User: Which surface of the target does this minibinder cover? The target is a peptidoglycan binding-like domain-containing protein from Microbacteriaceae.

Target: MRTRFINGAAIGAGACLVGALLSAPTAANAAAAHADSVGTCTTVRAFSAPAGKTYTAPTTASGSRDCRLEIGNQSPAVTRLQQELKDGCDSAPQDIAVDGQFGRAIKAALQSAQSTLGITADGIYGSQTASKFAWLTTDGKLCYTPGI

Starting binder: QEYEKIYEKIKRLAQMPGDTEEMKELFKEIAKDLGVDDLTDEDISAMTPTLKVRFLRYGFRKYVKKLKQQ

A model of the two together, with the target as the first chain:
């Protein structure tokens, strides 16, 4: 369940070895640093929610929900974020277009949602935002915060 | 004017201290006011108190939009 979309598996081989050596930092510290440098969300995938429901959310090409959206991005992932901000569980008061273009309007809407969530309102959808965002299930009946 | 009463109920729900039967009953009352009448007890129990409020705010916005379209 919570592991099938973990694409950090690539980390295994490439962890580069670096390895070894300088491993003064713990693996947890390295992971935290890499989580802050996540890739861009480019697509959308479906996931399980409680009560037998599903939700969809932005992901990287390999299916990770730990990904970034910001001004200038264009993709289905942006469309999904716009849908949630416009009419979903984390909707903002602004009426925004759902056009797959991360512009100033979606940035402002995201800042409003972030403020309501009590997180940094920088208008960037990153790991902190992904960890707090609730997603409306596809049947419209449940808000679910999957976390990261 | 009538949706103001629903808004106040959502505010009252958001100020309740826990995941109690009182909160669940108020949630059901508000959901009924908004025309959301197909939620099961399982659906409601699957949401934390915070998510119940976020869901009802979503429902409230839809309700108001629908009134303005008439």
């Amino acid at each position: 369940m919570r592991t099938r979309f973990i694409n950090g598996a690539a980390i295994g081989a490439g962890a580069c070895l670096v390895g070894a050596l300088l491993s003064a930092p713990t693996a947890a510290n390295a992971a935290a640093a890499h989580a802050d440098s996540v890739g861009t969300c480019t697509t959308v995938r479906a996931f399980s929610a409680p009560a037998g429901k599903t939700y969809t959310a932005p992901t990287t090409a390999s299916g990770s929900r730990d990904c970034r959206l910001e001004i200038g991005n264009q993709s289905p992932a942006v469309t999904r974020l716009q849908q949630e901000l416009k009419d979903g569980c984390d909707s903002a008061p602004q009426d925004i277009a759902v056009d797959g273009q991360f512009g100033r309007a979606i940035k402002a809407a995201l800042q409003s949602a972030q403020s309501t969530l009590g997180i940094t309102a920088d208008g960037i959808y990153g790991s902190q935002t992904a960890s707090k965002f609730a997603w409306l299930t596809t049947d419209g009946k449940l808000c679910y915060t999957p976390g990261i | 004017q009538e949706y103001e009463k629903i808004y106040e109920k959502i505010k009252r729900l958001a100020q309740m201290p826990g995941d109690t039967e009182e909160m669940k009953e108020l949630f059901k009352e508000i959901a009924k006011d908004l025309g959301v009448d197909d939620l099961t007890d399982e659906d409601i129990s699957a949401m934390t108190p915070t998510l119940k409020v976020r869901f009802l705010r979503y429902g409230f916005r839809k309700y108001v939009k629908k009134l303005k379209q008439q």

Model: It covers mostly loops. The binder's fourth helix lies against the target around D87 to S91 and L136 to C143, while its third helix and neighbouring loops reach target A51, K53, K141 and L142. Structures and outcomes alike are computed, so each verdict comes from a model rather than an experiment.

User: What does the replacement F55Y do to the binder?

Model: Predicted binding is sharply reduced. F55, in helix 4, rests against target L136, K141, L142 and C143. Tyrosine adds only a hydroxyl, yet the model can no longer place the binder reliably, and the contacts do not reveal why.

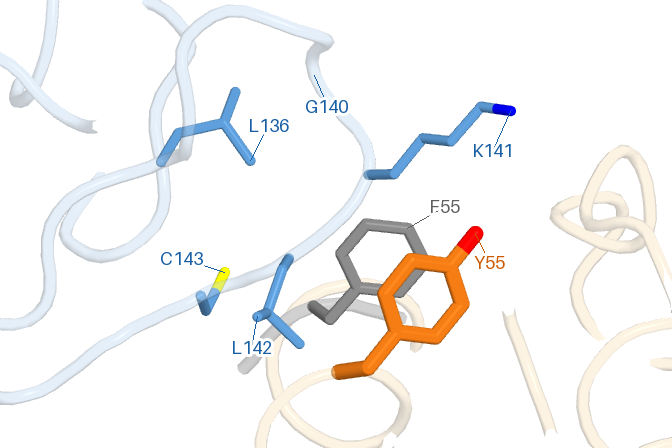
F55Y is shown with the old side chain in gray, the new one in orange, and target L136 and G140 to C143 in blue. The close-ups each come from a single predicted structure, whose polar contacts are dashed; only those that persist from model to model count as bonds in the text.

User: And D43E?

Model: This candidate is far less likely to bind, by the model. D43, in helix 3, forms a salt bridge with target K53. Glutamate keeps the charge but yields no dependable complex, so side-chain length may matter here.

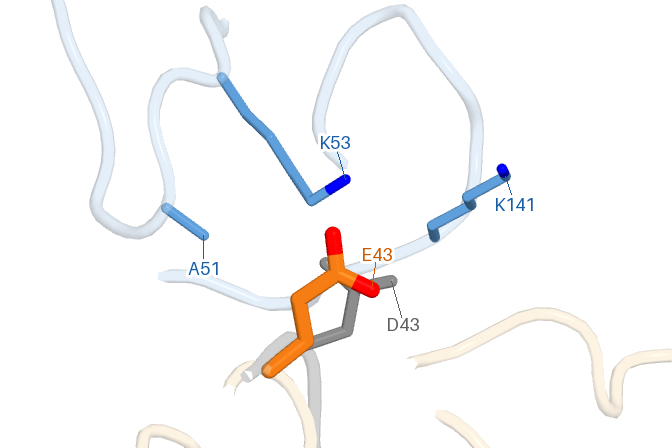
D43E is overlaid on the earlier pose, beside target A51, K53 and K141.

User: How does M47W fare?

Model: It is predicted to be very damaging. The binder's loop residue M47 touches target L142, and with tryptophan the docking becomes uncertain. A bulky, rigid ring may not fit where flexible methionine does.

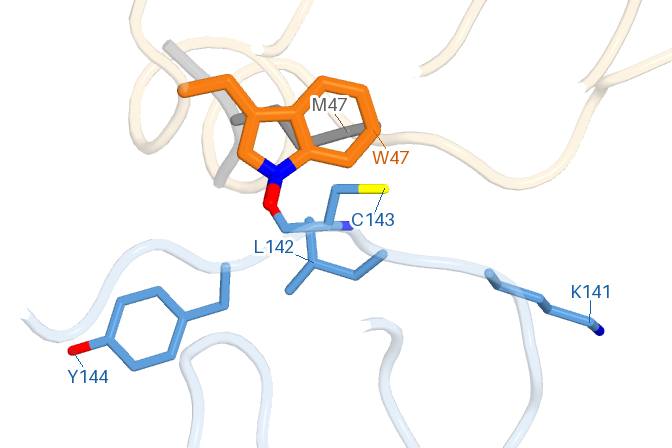
M47W appears with target K141 to Y144.

User: What about R54Y?

Model: Predicted binding is reduced. From helix 4, R54 makes a salt bridge to target D90 and a hydrogen bond to the backbone of target K132. Tyrosine cannot form that bridge, and with no trustworthy pose there is no sign of anything compensating.

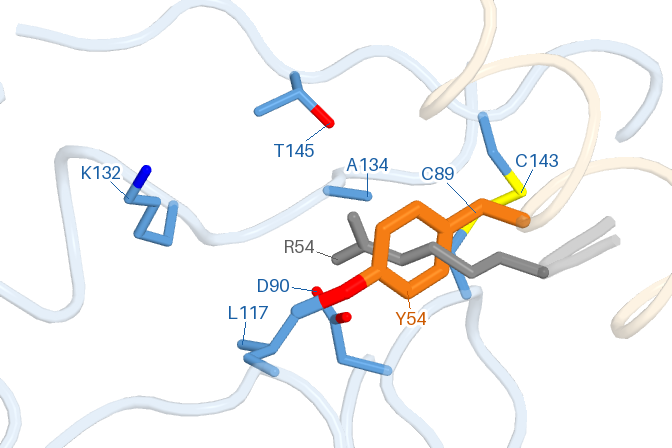
R54Y is drawn among target residues including D90, K132 and C143.

User: What happens with A31L+R54K?

Model: The model finds the pair much less likely to bind. A31, in helix 2, has no consistent target contact, and lysine preserves the charge that R54 offers target D90. Even so, no convincing complex forms, and either replacement could be responsible.

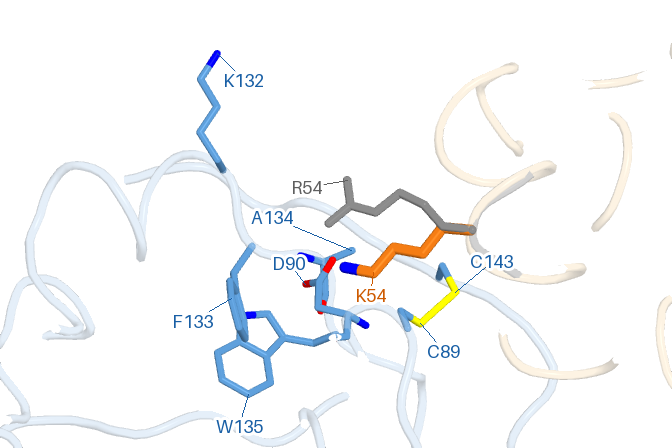
R54K is superimposed on the earlier pose, near target D90, K132 and A134.

User: And R61V?

Model: It is predicted to be damaging. R61, in helix 4, hydrogen-bonds to target S91 and the backbone of target G88. Valine leaves the binder's placement unresolved, plausibly because its short, nonpolar side chain cannot supply those bonds.

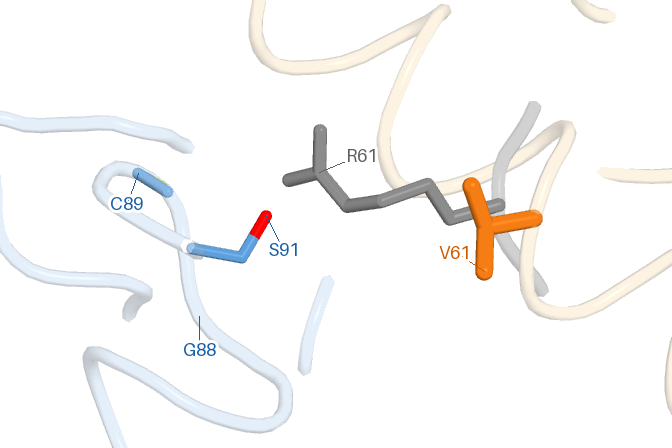
R61V is shown beside target G88, C89 and S91.

User: What does D43P do?

Model: Predicted binding falls steeply. Proline removes the charge that pairs with target K53 and may distort the binder's third helix. No reliable arrangement emerges to separate those explanations.

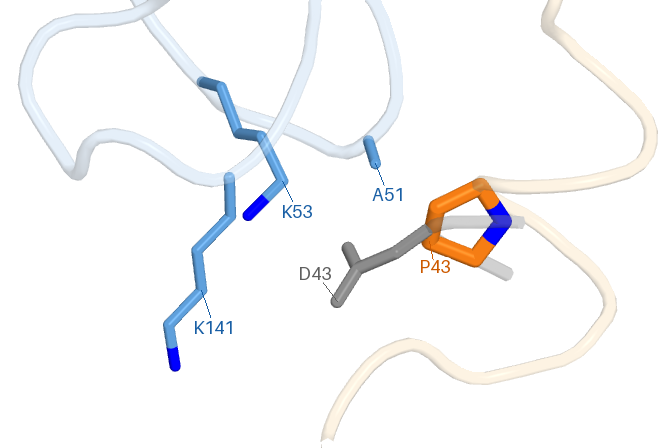
D43P appears with target A51, K53 and K141.

User: How about T50V?

Model: Predicted binding is improved, and this candidate replaces the start as the current lead. Neither threonine nor valine at this helix 4 position keeps steady contact with the target, so the contacts do not explain the gain. Swapping a hydroxyl for a methyl may act within the binder itself.

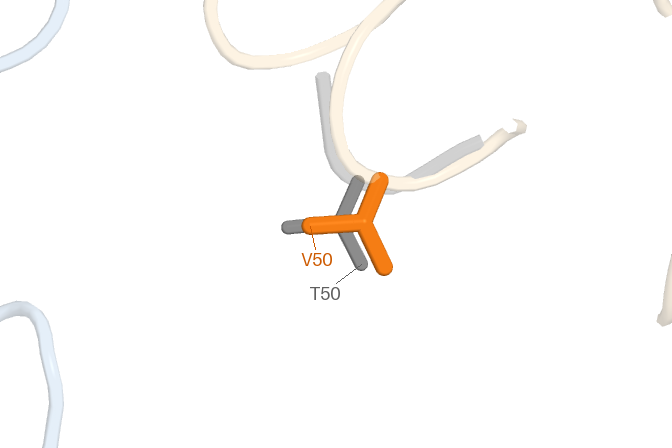
T50V is shown with no target residue close enough to draw.

User: What does A46T do on that background?

Model: It makes binding far less likely, by the model. In the current lead, A46 of helix 3 sits against target L142. With threonine the binder has no well-defined position, perhaps because branching close to the backbone suits this helical site poorly.

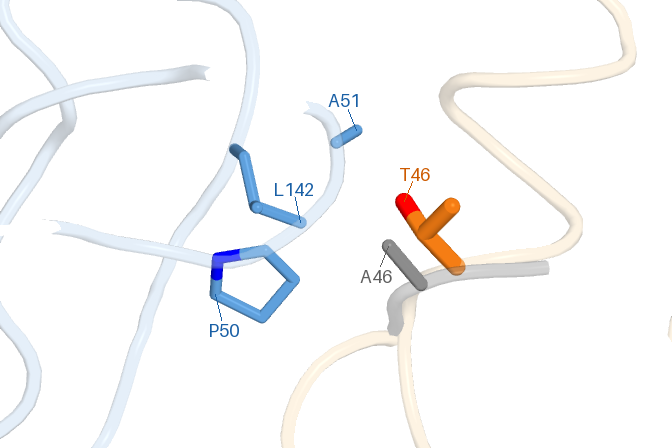
A46T is drawn near target P50, A51 and L142.

User: And L51D?

Model: This is predicted to be advantageous, making T50V+L51D the current lead. L51, in helix 4, touches target C143 and Y144. Aspartate keeps both contacts and adds hydrogen bonds to the backbone and side chain of target T145, which probably accounts for the gain. Elsewhere, binder R54 now meets target C143, while binder D38 loses its salt bridge to target K141.

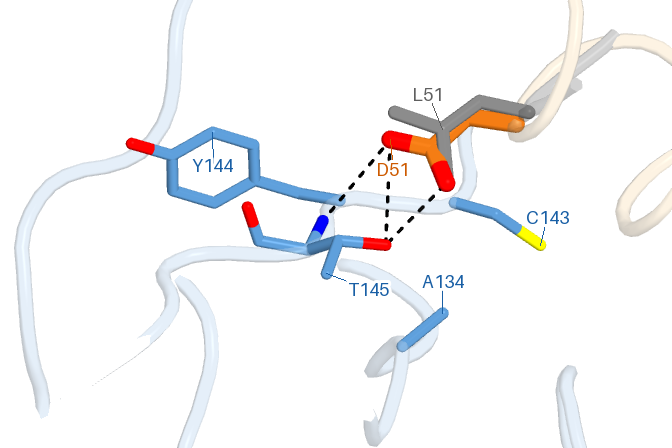
L51D appears beside target A134, C143, Y144 and T145.

User: What about D51F+R54M?

Model: Predicted binding is greatly reduced. Both new side chains are nonpolar, so they cannot reproduce the bonds from D51 to target T145 or from R54 to target D90, K132 and T145. The model settles on no clear complex, and the blame cannot be divided.

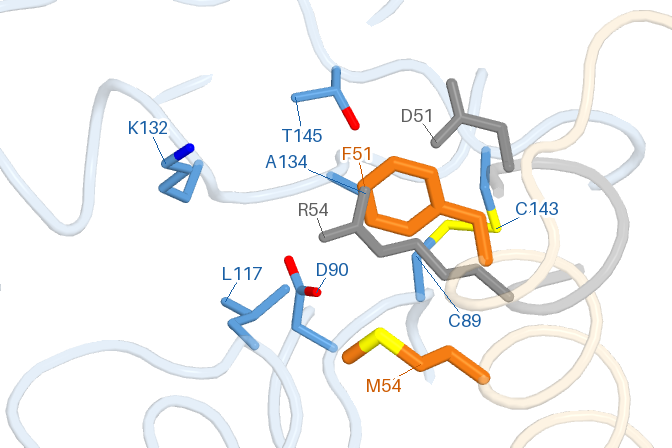
D51F+R54M is shown with target residues including D90, C143 and T145.

User: How does R54V fare alone?

Model: By the model, it is less likely to bind than the current lead. Valine nestles against target C89, A134 and C143 but gives up arginine's salt bridge and hydrogen bonds. Binder R57 takes over the pairing with target D90, while other contacts slip, including binder Y58 against target D87. The cost may lie in this wider rearrangement.

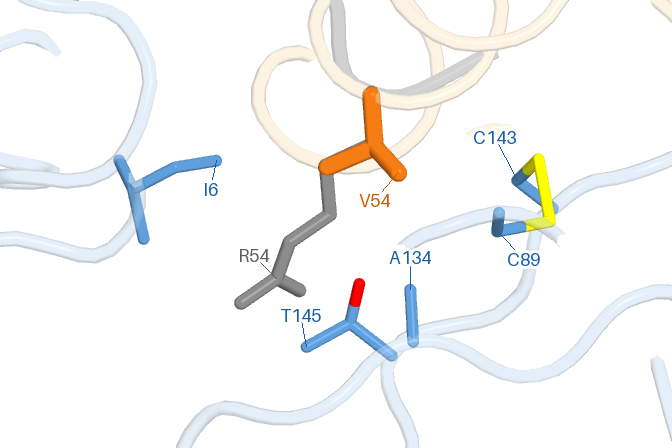
R54V is shown near target C89, A134 and C143, with the old binder laid onto the new pose.

User: And D51E+R54S?

Model: Together they improve predicted binding, so the current lead now carries V50, E51 and S54. Glutamate lies along target C143, Y144 and T145, keeping the hydrogen bond to the T145 backbone. Serine touches only target C143, and binder D38 regains its bridge to target K141. The bridge from position 54 to target D90 thus appears dispensable here, though neither replacement can be credited alone.

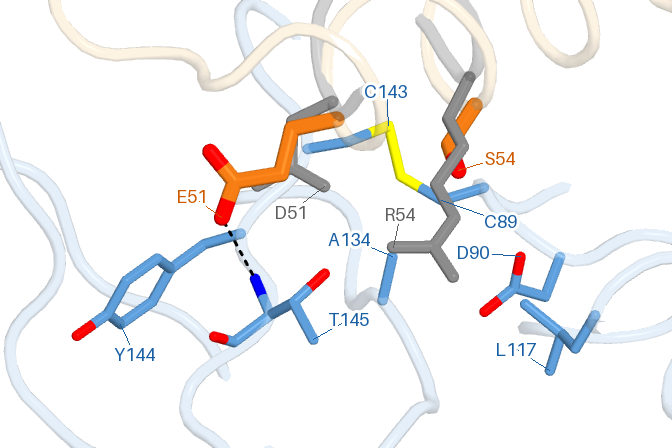
D51E+R54S is drawn with target residues including D90, C143, Y144 and T145.

User: What does E51S+R61F do?

Model: The combination is predicted to be severely damaging. Serine may be too short to reach target T145 as E51 does, and phenylalanine cannot make the hydrogen bonds that R61 gives target S91. The resulting pose is too uncertain to tell which matters more.

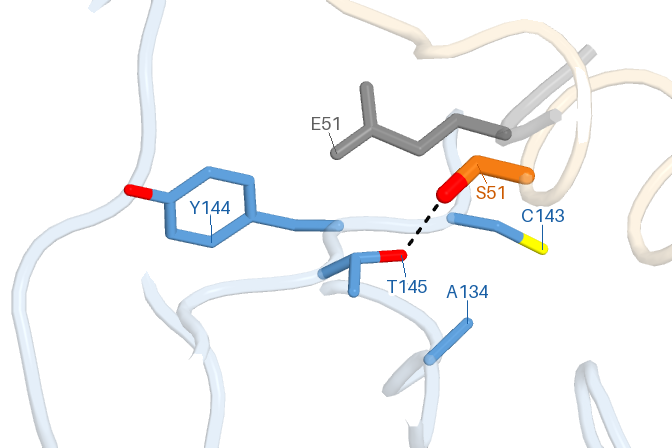
E51S appears with target A134 and C143 to T145.

User: How about A46L+S54G?

Model: Predicted binding drops. Leucine presses on target P50 and L142, which alanine only grazes, while glycine loosens serine's contact with target C143 and may destabilize helix 4. Binder E42 also loses touch with target A51, and binder Y58 with target D87, despite gains elsewhere. The effects of the two replacements cannot be separated.

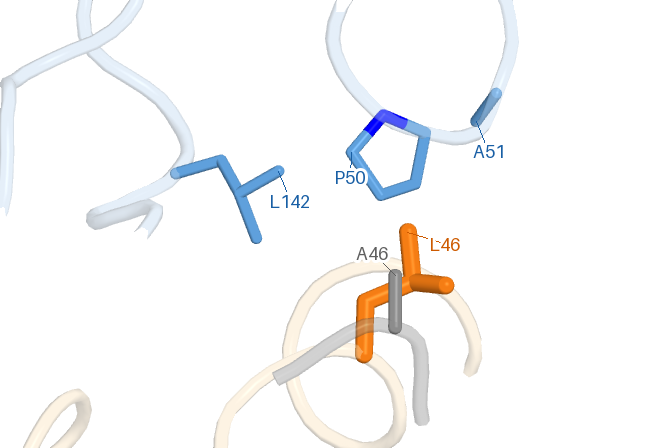
A46L is shown beside target P50, A51 and L142.

User: What does F55Y do in the current lead?

Model: It is predicted to be tolerated, with essentially no change, and is not carried forward. Tyrosine keeps the ring's contacts with target K141 to C143, adds target L136 and hydrogen-bonds to the backbone of target G140, while binder L39 loses contact with target K141. The same replacement is very damaging in the starting design's prediction, so its effect seems to depend on the surrounding sequence.

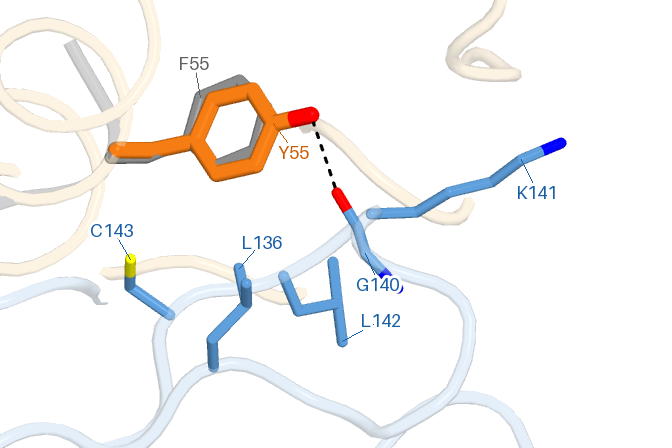
F55Y is drawn with target L136 and G140 to C143.

User: Which design is best overall, and what does this target want from a binder?

Model: The best carries T50V+L51E+R54S and is far more likely to bind than the start, by the model.

Final binder: QEYEKIYEKIKRLAQMPGDTEEMKELFKEIAKDLGVDDLTDEDISAMTPVEKVSFLRYGFRKYVKKLKQQ

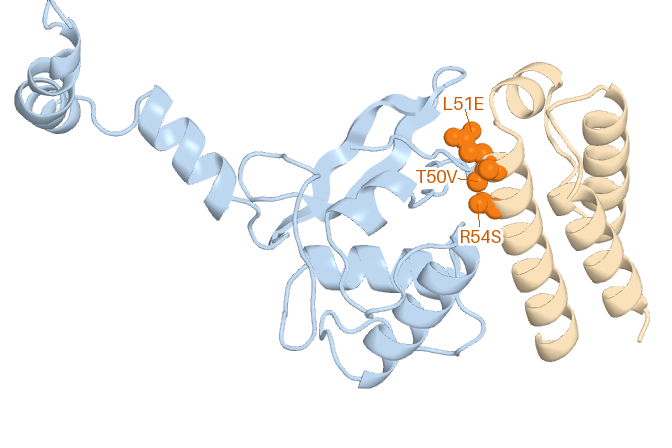
The final complex shows the target in pale blue and the binder in pale orange, with the side chains of T50V+L51E+R54S as orange spheres.

The predictions favor an interface built on the binder's fourth helix. An acidic residue at 51 hydrogen-bonds to target T145, an aromatic ring at 55 covers target K141 to C143, and Y58 rests on target D87, G88 and L136. Further along, R61 bonds to target S91 and K65 pairs with target D87. Valine is preferred to threonine at 50 despite making no steady contact, and a small serine suits 54 when accompanied by E51.

Outside that helix, they favor aspartate at 43 facing target K53, methionine at 47 against target L142, and alanine at 46. Binder D38 and L39 meet target K141, although they, like Y58 and K65, are never varied.

The predictions argue against glutamate or proline at 43, threonine at 46, tryptophan at 47, tyrosine or valine at 54, and a nonpolar side chain in place of R61.